# Fitting a minibinder to a cupin surface

How can a small protein cover a surface where methionines and prolines lie among charged side chains and exposed backbone? Burying nonpolar groups is generally favorable, but burying polar ones costs them their water, so neighboring patches can demand very different partners.

Our target was a cupin domain-containing protein from Nevskiaceae, and our starting point was a 63-residue minibinder. Every structure and verdict here came from a computer model's reading of the interface, and none from an experiment.

Target sequence: MSKAAEVSYEKLIELGHDPRKSVRFPDKSVIVRCEHIPWTPWALKGSWFKLLYVNRAIGMTVALIRIEKGTQTEKHFHFGEAHAYVLKGSFGYEHGLAYEGDLLVEGGGIAHEPRIGDEDDLITFTIFFGGLGGVNPDGTINGCMSCDAMYEMARANGAADHIEPPPTTRGAH

Starting binder: SSEEEYEINYDGIKDLPDEELEEAEERLREFKENVKPDSQMHKVLAMLIDVIVEIKRERAEEQ

Structure prediction before any mutation:
Amino acid sequence: MSKAAEVSYEKLIELGHDPRKSVRFPDKSVIVRCEHIPWTPWALKGSWFKLLYVNRAIGMTVALIRIEKGTQTEKHFHFGEAHAYVLKGSFGYEHGLAYEGDLLVEGGGIAHEPRIGDEDDLITFTIFFGGLGGVNPDGTINGCMSCDAMYEMARANGAADHIEPPPTTRGAH
Amino acid sequence: SSEEEYEINYDGIKDLPDEELEEAEERLREFKENVKPDSQMHKVLAMLIDVIVEIKRERAEEQ
């Protein structure tokens, strides 16, 4: 088995690329250097997110999610869909788990509590359309983990340099 | 595997412009107001806010 060719950092620099920095193209396309984005603490003890991209106009968040096996999950409400492609581990509901290579589509307007599989930590590539909220004992929604909330958390963790900041909002809107 | 504590990336935020620090703090406080005080999310938001407040305090002392 021949060794797969790898592009070294030196070769990328010779070609004018910095492999540690995300790239914005003139046509607004982006390359996100996911490996080099710090993890930010998330909503559960034992959970983290890596913010990859946002589209504020539609409330969309693109993230890697990491949840350690054995993490205590909680019920939460989805304001819109979430699409979770499983990169490592598994998660799901009483009727089945999504495993590595599977896509779990979570509908908007639902409240549920997923279970993390017990074989490994969970890592997903997830697109959220809208945010997540907690569910209070009286059934009302507690807060909103929106793209704006996750952006500010990531920014405060030095993990959002690759994301275009929102317009300056002081005195605006 | 998860025995490490949460680690805030202080080196990544210490050079944020003053305006961005103020906006981040303001928005994080707003989000925190709508989150249960005993939740992990509230704790994470509070921790991030505390780092911002410390940076602002240090900058004020350097003036």

At each step, a script changed the binder and the variant was compared with the reference, meaning the best design up to then.

## 1. Ser2 and Glu23

We began with p.Ser2Asn and p.Glu23Asn, which together were predicted to be strongly deleterious. Binder Ser2 had no lasting contact, whereas Glu23, in the second helix, formed a salt bridge with target Arg155. The variant had no reliable placement on the target. Losing the charge was a plausible cause, though the pairing left that unproven.

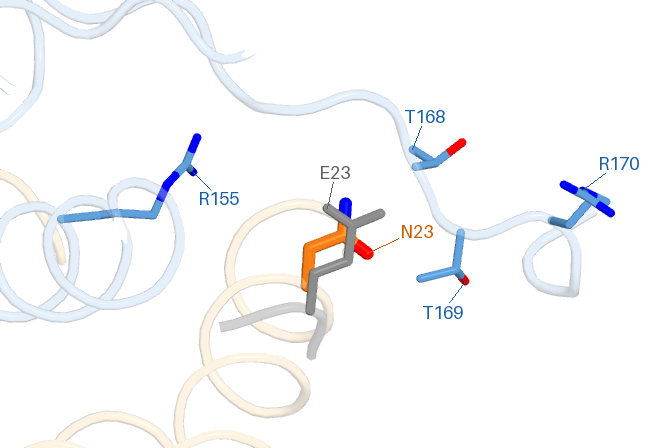
The p.Glu23Asn change near target Arg155 and Arg170, with the old side chain gray, the new one orange and target residues blue. These views use one predicted model apiece and draw its polar contacts as dashes; a bond that most other predictions lack is treated as absent in the text.

## 2. Glu7 and Asn9

The loop changes p.Glu7Ser and p.Asn9Glu were predicted to be strongly deleterious. Binder Glu7 only grazed target Asn157, but Asn9 lay against target Pro38 and hydrogen-bonded with Asn157. Glutamate is longer and lacks asparagine's side-chain donor, which may explain why no convincing complex emerged.

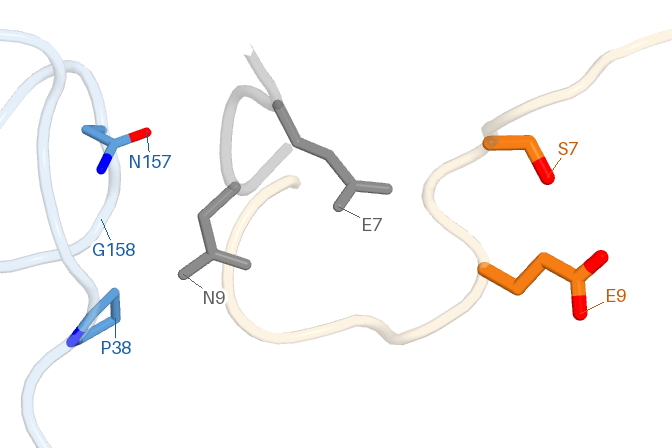
The p.Glu7Ser and p.Asn9Glu changes, overlaid on the earlier pose, with target Pro38, Asn157 and Gly158.

## 3. Glu20 and Val44

Next came p.Glu20Lys with p.Val44Thr, predicted to be highly deleterious. Binder Glu20 had paired with target Arg155, and Val44, in the third helix, had rested on target Pro41. Either reversing the charge or putting a hydroxyl into a nonpolar contact could have left the model unable to place the binder with confidence.

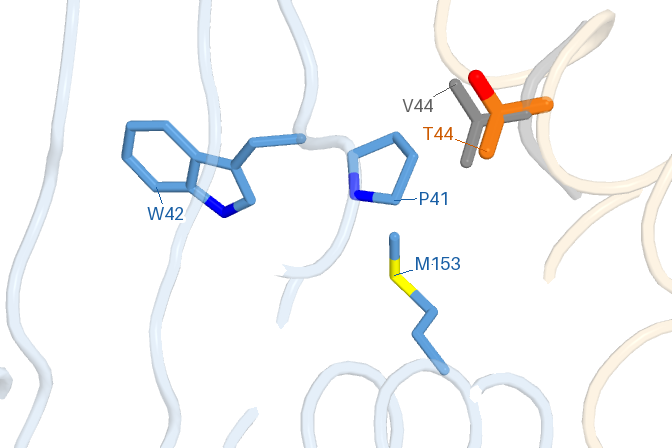
The p.Val44Thr change, overlaid on the earlier pose, with target Pro41, Trp42 and Met153.

## 4. Tyr6 and Ile13

Together, p.Tyr6Met and p.Ile13Thr were predicted to be beneficial, and both entered the reference. Binder Met6 kept the tyrosine's contact with target Trp48 but gave up Pro41 and the backbone hydrogen bonds to Leu44 and Gly46. In the first helix, Ile13 had simply leaned on target Ala156, Asn157 and Gly158; Thr13 still touched Ala156 and hydrogen-bonded to the backbone there and at Gly158. A small hydroxyl plausibly suited that exposed backbone, but neither change was tested alone. Binder Glu26 also gained a salt bridge with target Arg170.

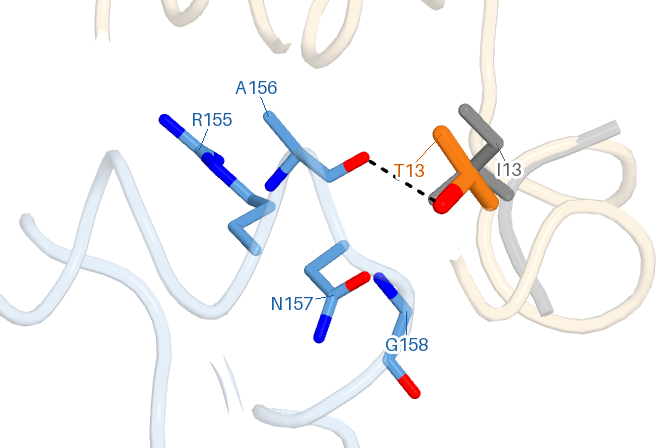
The p.Ile13Thr change beside target Ala156, Asn157 and Gly158.

## 5. Leu45 and Ile52

In the third helix, p.Leu45Asn and p.Ile52Met were predicted to be strongly deleterious. Binder Met52 preserved the contact with target Ala156, but Asn45 scarcely reached target Met153, which leucine had covered. Despite some new packing elsewhere, binder Phe31 lost target Asp148 and Glu152. A short amide was probably a poor partner for methionine.

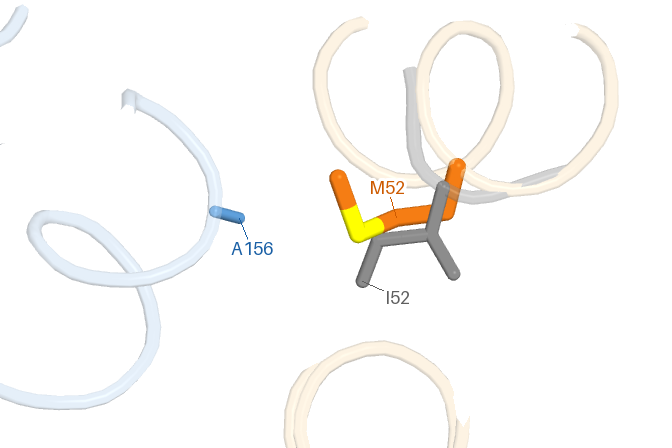
The p.Ile52Met change beside target Ala156.

## 6. Glu7 and Arg27

The combination of p.Glu7Asp and p.Arg27Gln was predicted to be neutral, so the reference stayed. Binder Asp7 picked up target Trp48, while Gln27 still lay against target Glu152 without arginine's salt bridge. The bridge from binder Glu23 to target Arg155 also vanished. These ion pairs seemed dispensable here, unless new packing compensated for them.

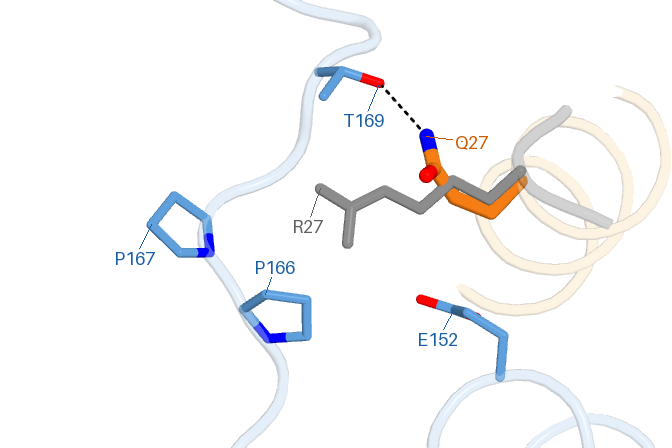
The p.Arg27Gln change with target Glu152, Pro166, Pro167 and Thr169.

## 7. Asn9 and Glu20

Combining p.Asn9Met with p.Glu20Thr was predicted to be severely deleterious, and no trustworthy complex was found. Methionine could not reproduce binder Asn9's side-chain hydrogen bond to the backbone of target Gly158, and threonine could not replace Glu20's salt bridge with target Arg155. Both positions had appeared in earlier setbacks, but never alone.

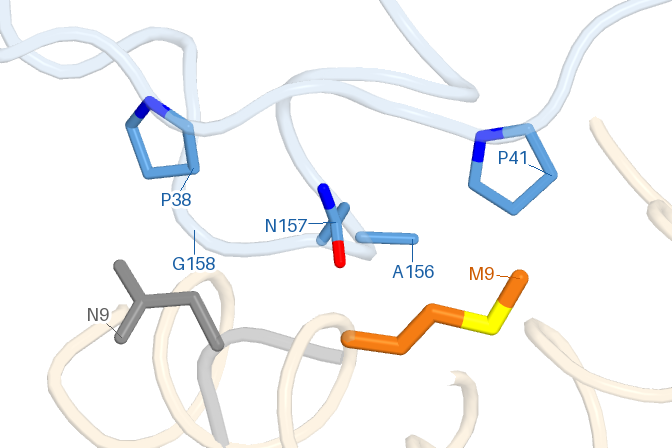
The p.Asn9Met change, overlaid on the earlier pose, with target Pro38, Asn157 and Gly158.

## 8. Ser39

On its own, p.Ser39Pro was predicted to be strongly deleterious. Binder Ser39, in the loop before the third helix, had hydrogen-bonded to target Asn142. Proline removes the hydroxyl and restricts the backbone, and either effect might explain why the binder's position became uncertain.

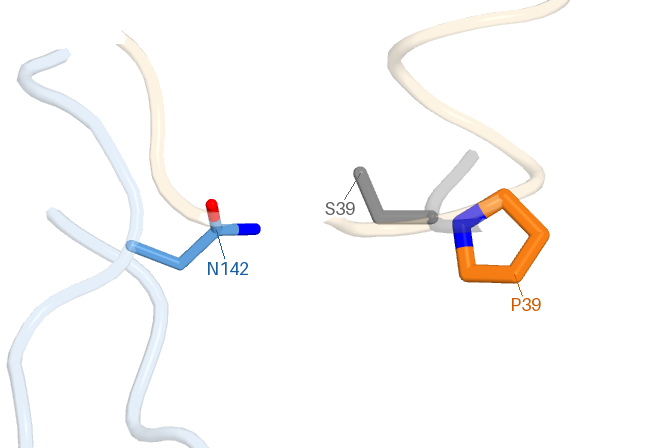
The p.Ser39Pro change, overlaid on the earlier pose, with target Asn142.

## 9. Leu48 and Val51

The pair p.Leu48Phe and p.Val51Ile was predicted to be highly deleterious. Binder Leu48 had nestled against target Met153, Ala156 and Asn157, while Val51 just brushed Ala156. Both replacements were larger, so crowding may have been why no dependable arrangement appeared.

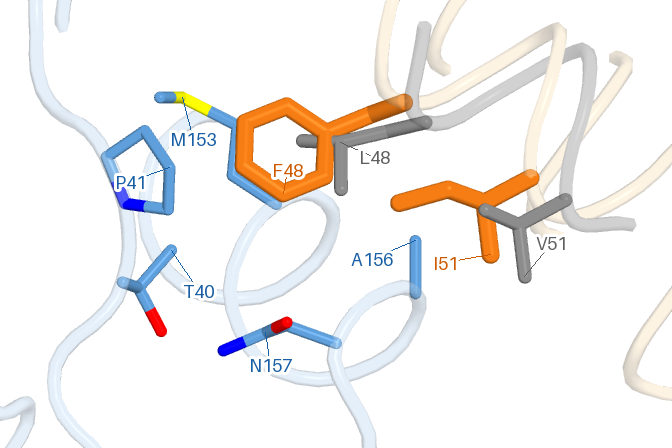
The p.Leu48Phe and p.Val51Ile changes near target Pro41, Met153, Ala156 and Asn157.

## 10. Glu19

The single change p.Glu19Gln was predicted to be deleterious. Neither side chain touched the target consistently, so direct contacts offered no explanation. Elsewhere, binder Glu26 lost target Arg170, and binder Arg27 came close to the similarly charged target Arg155. The second helix's overall negative charge may have mattered.

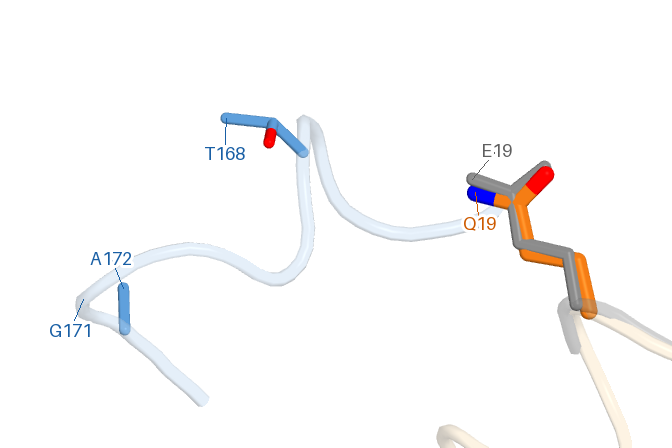
The p.Glu19Gln change with target Thr168, Gly171 and Ala172.

## 11. Glu26

We then saw p.Glu26Arg, which was predicted to be strongly deleterious. The salt bridge with target Arg170 gave way to a glancing contact with target Thr169. The binder shifted, making some new contacts but losing those from its Met6, Asn9 and Glu23 to target Trp48, Asn157 and Arg155, respectively. Repulsion between arginines was a reasonable interpretation.

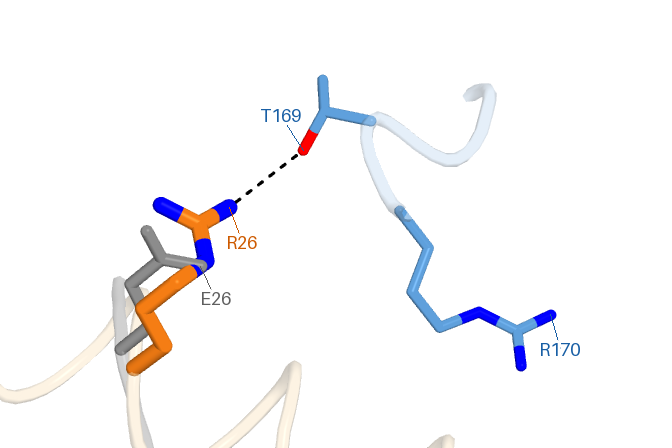
The p.Glu26Arg change beside target Thr169 and Arg170.

## 12. Leu45

By itself, p.Leu45Tyr was predicted to be beneficial, and it joined the reference. Like leucine, tyrosine lay against target Met153, and aromatic rings often pair well with methionine's polarizable sulfur. Binder Ile8, Val35 and Met41 gained contacts with target Pro41, Asn142 and Ala43, respectively, although binder Asn34 lost its backbone hydrogen bond to target Gly143. The ring may have helped the wider interface settle.

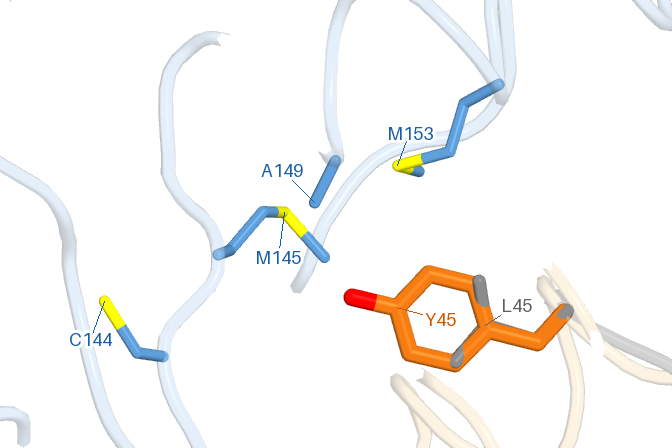
The p.Leu45Tyr change with target Met145, Ala149 and Met153.

## 13. Ala24 and Tyr45

Introducing p.Ala24Thr and p.Tyr45Arg was predicted to be severely deleterious, with no credible placement of the binder. Binder Ala24 had only skimmed target Glu152 and Arg155, and a branched residue might have crowded that gap. Arginine, meanwhile, brought a charge to the position that had covered nonpolar target Met153. Either could have been responsible.

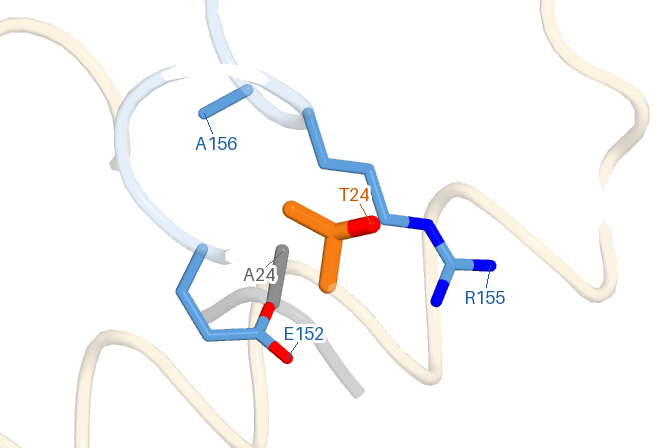
The p.Ala24Thr change near target Glu152, Arg155 and Ala156.

## 14. Ile8 and Leu48

The changes p.Ile8Asn and p.Leu48Ile were predicted to be deleterious. Binder Asn8 let go of target Pro41, and Ile48 kept target Met153 but lost Ala156. Binder Asn9 and Thr13 also lost hydrogen bonds to target Asn157 and Gly158, respectively. Reduced nonpolar packing may have loosened this whole region.

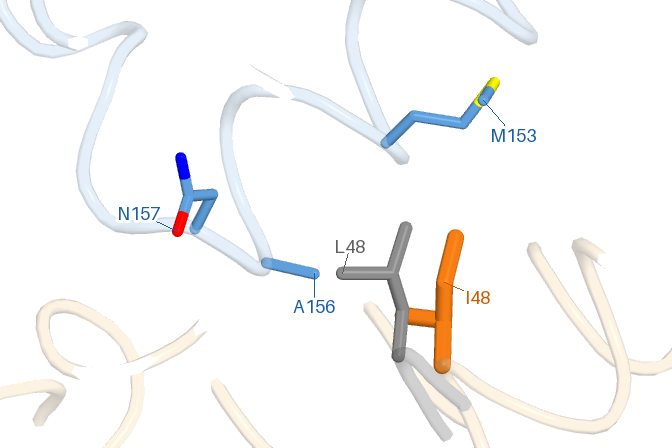
The p.Leu48Ile change beside target Met153, Ala156 and Asn157.

## 15. Phe31

Taken alone, p.Phe31Arg was predicted to be strongly deleterious. In the second helix, the binder's ring had spread across target Asp148, Ala149 and Glu152. Those acids might seem to invite arginine, yet the model found no secure fit. The patch apparently needed a broad nonpolar face more than an opposite charge.

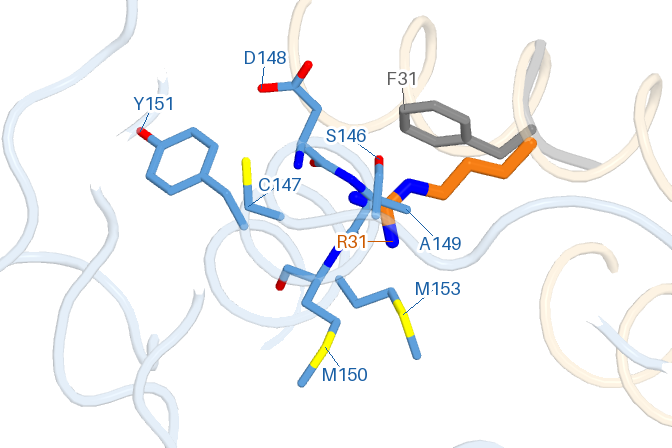
The p.Phe31Arg change, overlaid on the earlier pose, with target Asp148, Ala149 and Met153.

## 16. Glu7 and Leu28

Pairing p.Glu7Gln with p.Leu28His was predicted to be highly deleterious, and the binding geometry became uncertain. Binder Glu7 had hardly met target Trp48, whereas Leu28 had pressed against target Glu152 and Met153. A polar ring in that snug contact was the likelier culprit, though it was not isolated.

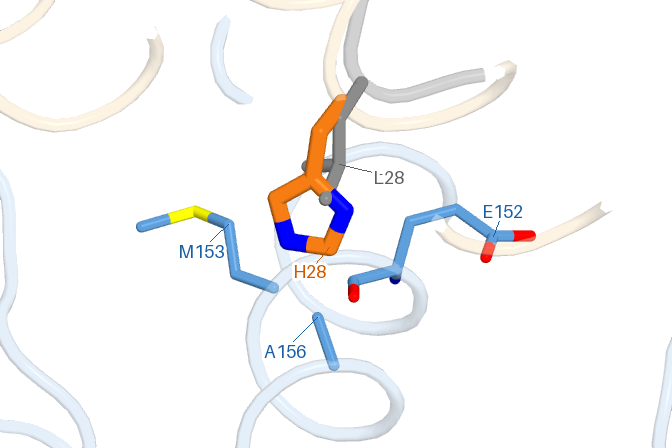
The p.Leu28His change, overlaid on the earlier pose, with target Glu152, Met153 and Ala156.

## 17. Phe31 and Tyr45

Together, p.Phe31Met and p.Tyr45Leu were predicted to be strongly deleterious. Binder Met31 touched target Ala149 and Met153 but abandoned Asp148 and Glu152, while Leu45 made only marginal contact with Met153. The binder moved, and its Ile8, Asn9 and Glu23 lost interactions. Leucine had served at position 45 before, suggesting that undoing step 12 was only part of the cost.

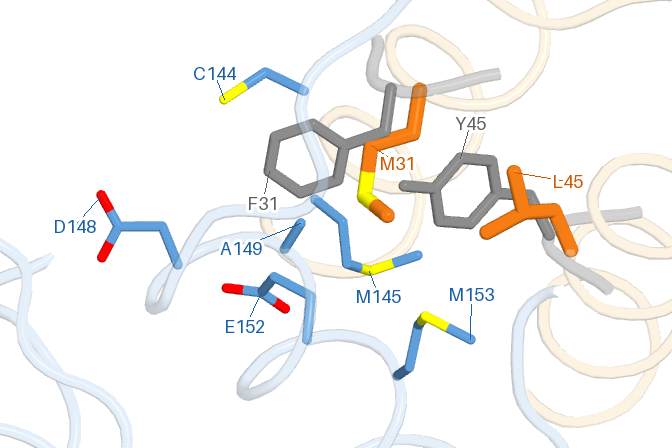
The p.Phe31Met and p.Tyr45Leu changes with target Asp148, Ala149, Glu152 and Met153.

## 18. Lys36 and Pro37

The loop changes p.Lys36Thr and p.Pro37Glu were predicted to be beneficial, and both were kept. Binder Thr36 gave up lysine's contact with target Asn136, retained the packing and backbone hydrogen bond with Asn142, and added a side-chain hydrogen bond to it. Position 37 had no persistent contact before or after, though replacing proline may have relaxed the loop. Binder Lys43 also no longer sat near target Lys45, and binder Met6 reached target Trp39. The credit belonged to the pair.

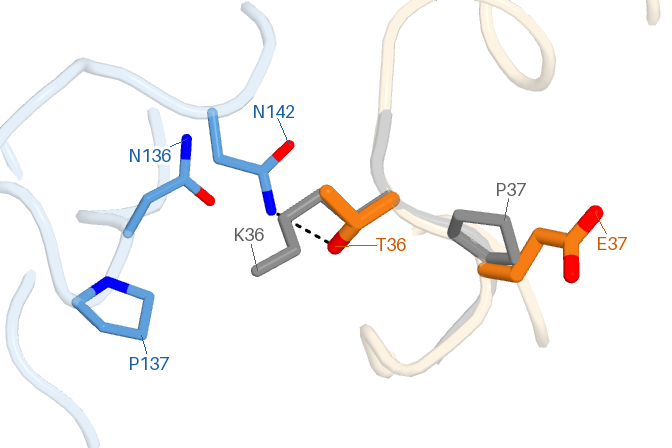
The p.Lys36Thr and p.Pro37Glu changes with target Asn136, Pro137 and Asn142.

## What this target wanted

The best design carried p.Tyr6Met, p.Ile13Thr, p.Lys36Thr, p.Pro37Glu and p.Leu45Tyr. It was predicted to be far better than the start, with a confidently modelled interface.

Final binder: SSEEEMEINYDGTKDLPDEELEEAEERLREFKENVTEDSQMHKVYAMLIDVIVEIKRERAEEQ

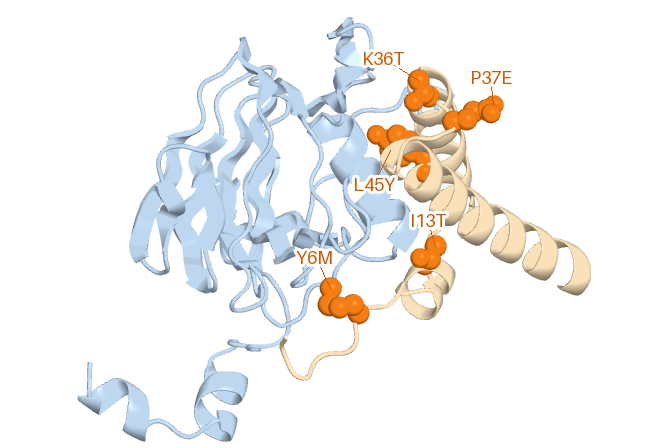
The final complex, with the target pale blue, the binder pale orange and side chains that differ from the start as orange spheres.

The predictions favored a nonpolar core against the target helix bearing Ala149, Glu152 and Met153: aromatic rings at binder positions 31 and 45, and leucines at 28 and 48. Binder Ile8 and Val44 covered target Pro41, and Met6 lay against target Trp39 and Trp48.

Around that core, they favored small hydrogen-bonding side chains: binder Asn9 and Thr13 toward target Ala156 through Gly158, and Thr36 and Ser39 near target Asn142. They also favored acids at binder positions 19, 20, 23 and 26, toward the side bearing target Arg155 and Arg170, although individual salt bridges came and went.

The clearest things to avoid, each tested alone, were arginine at binder position 26 or 31, proline at 39 and glutamine at 19. Paired changes gave more tentative warnings against polar groups in the core and extra bulk around positions 48 and 51.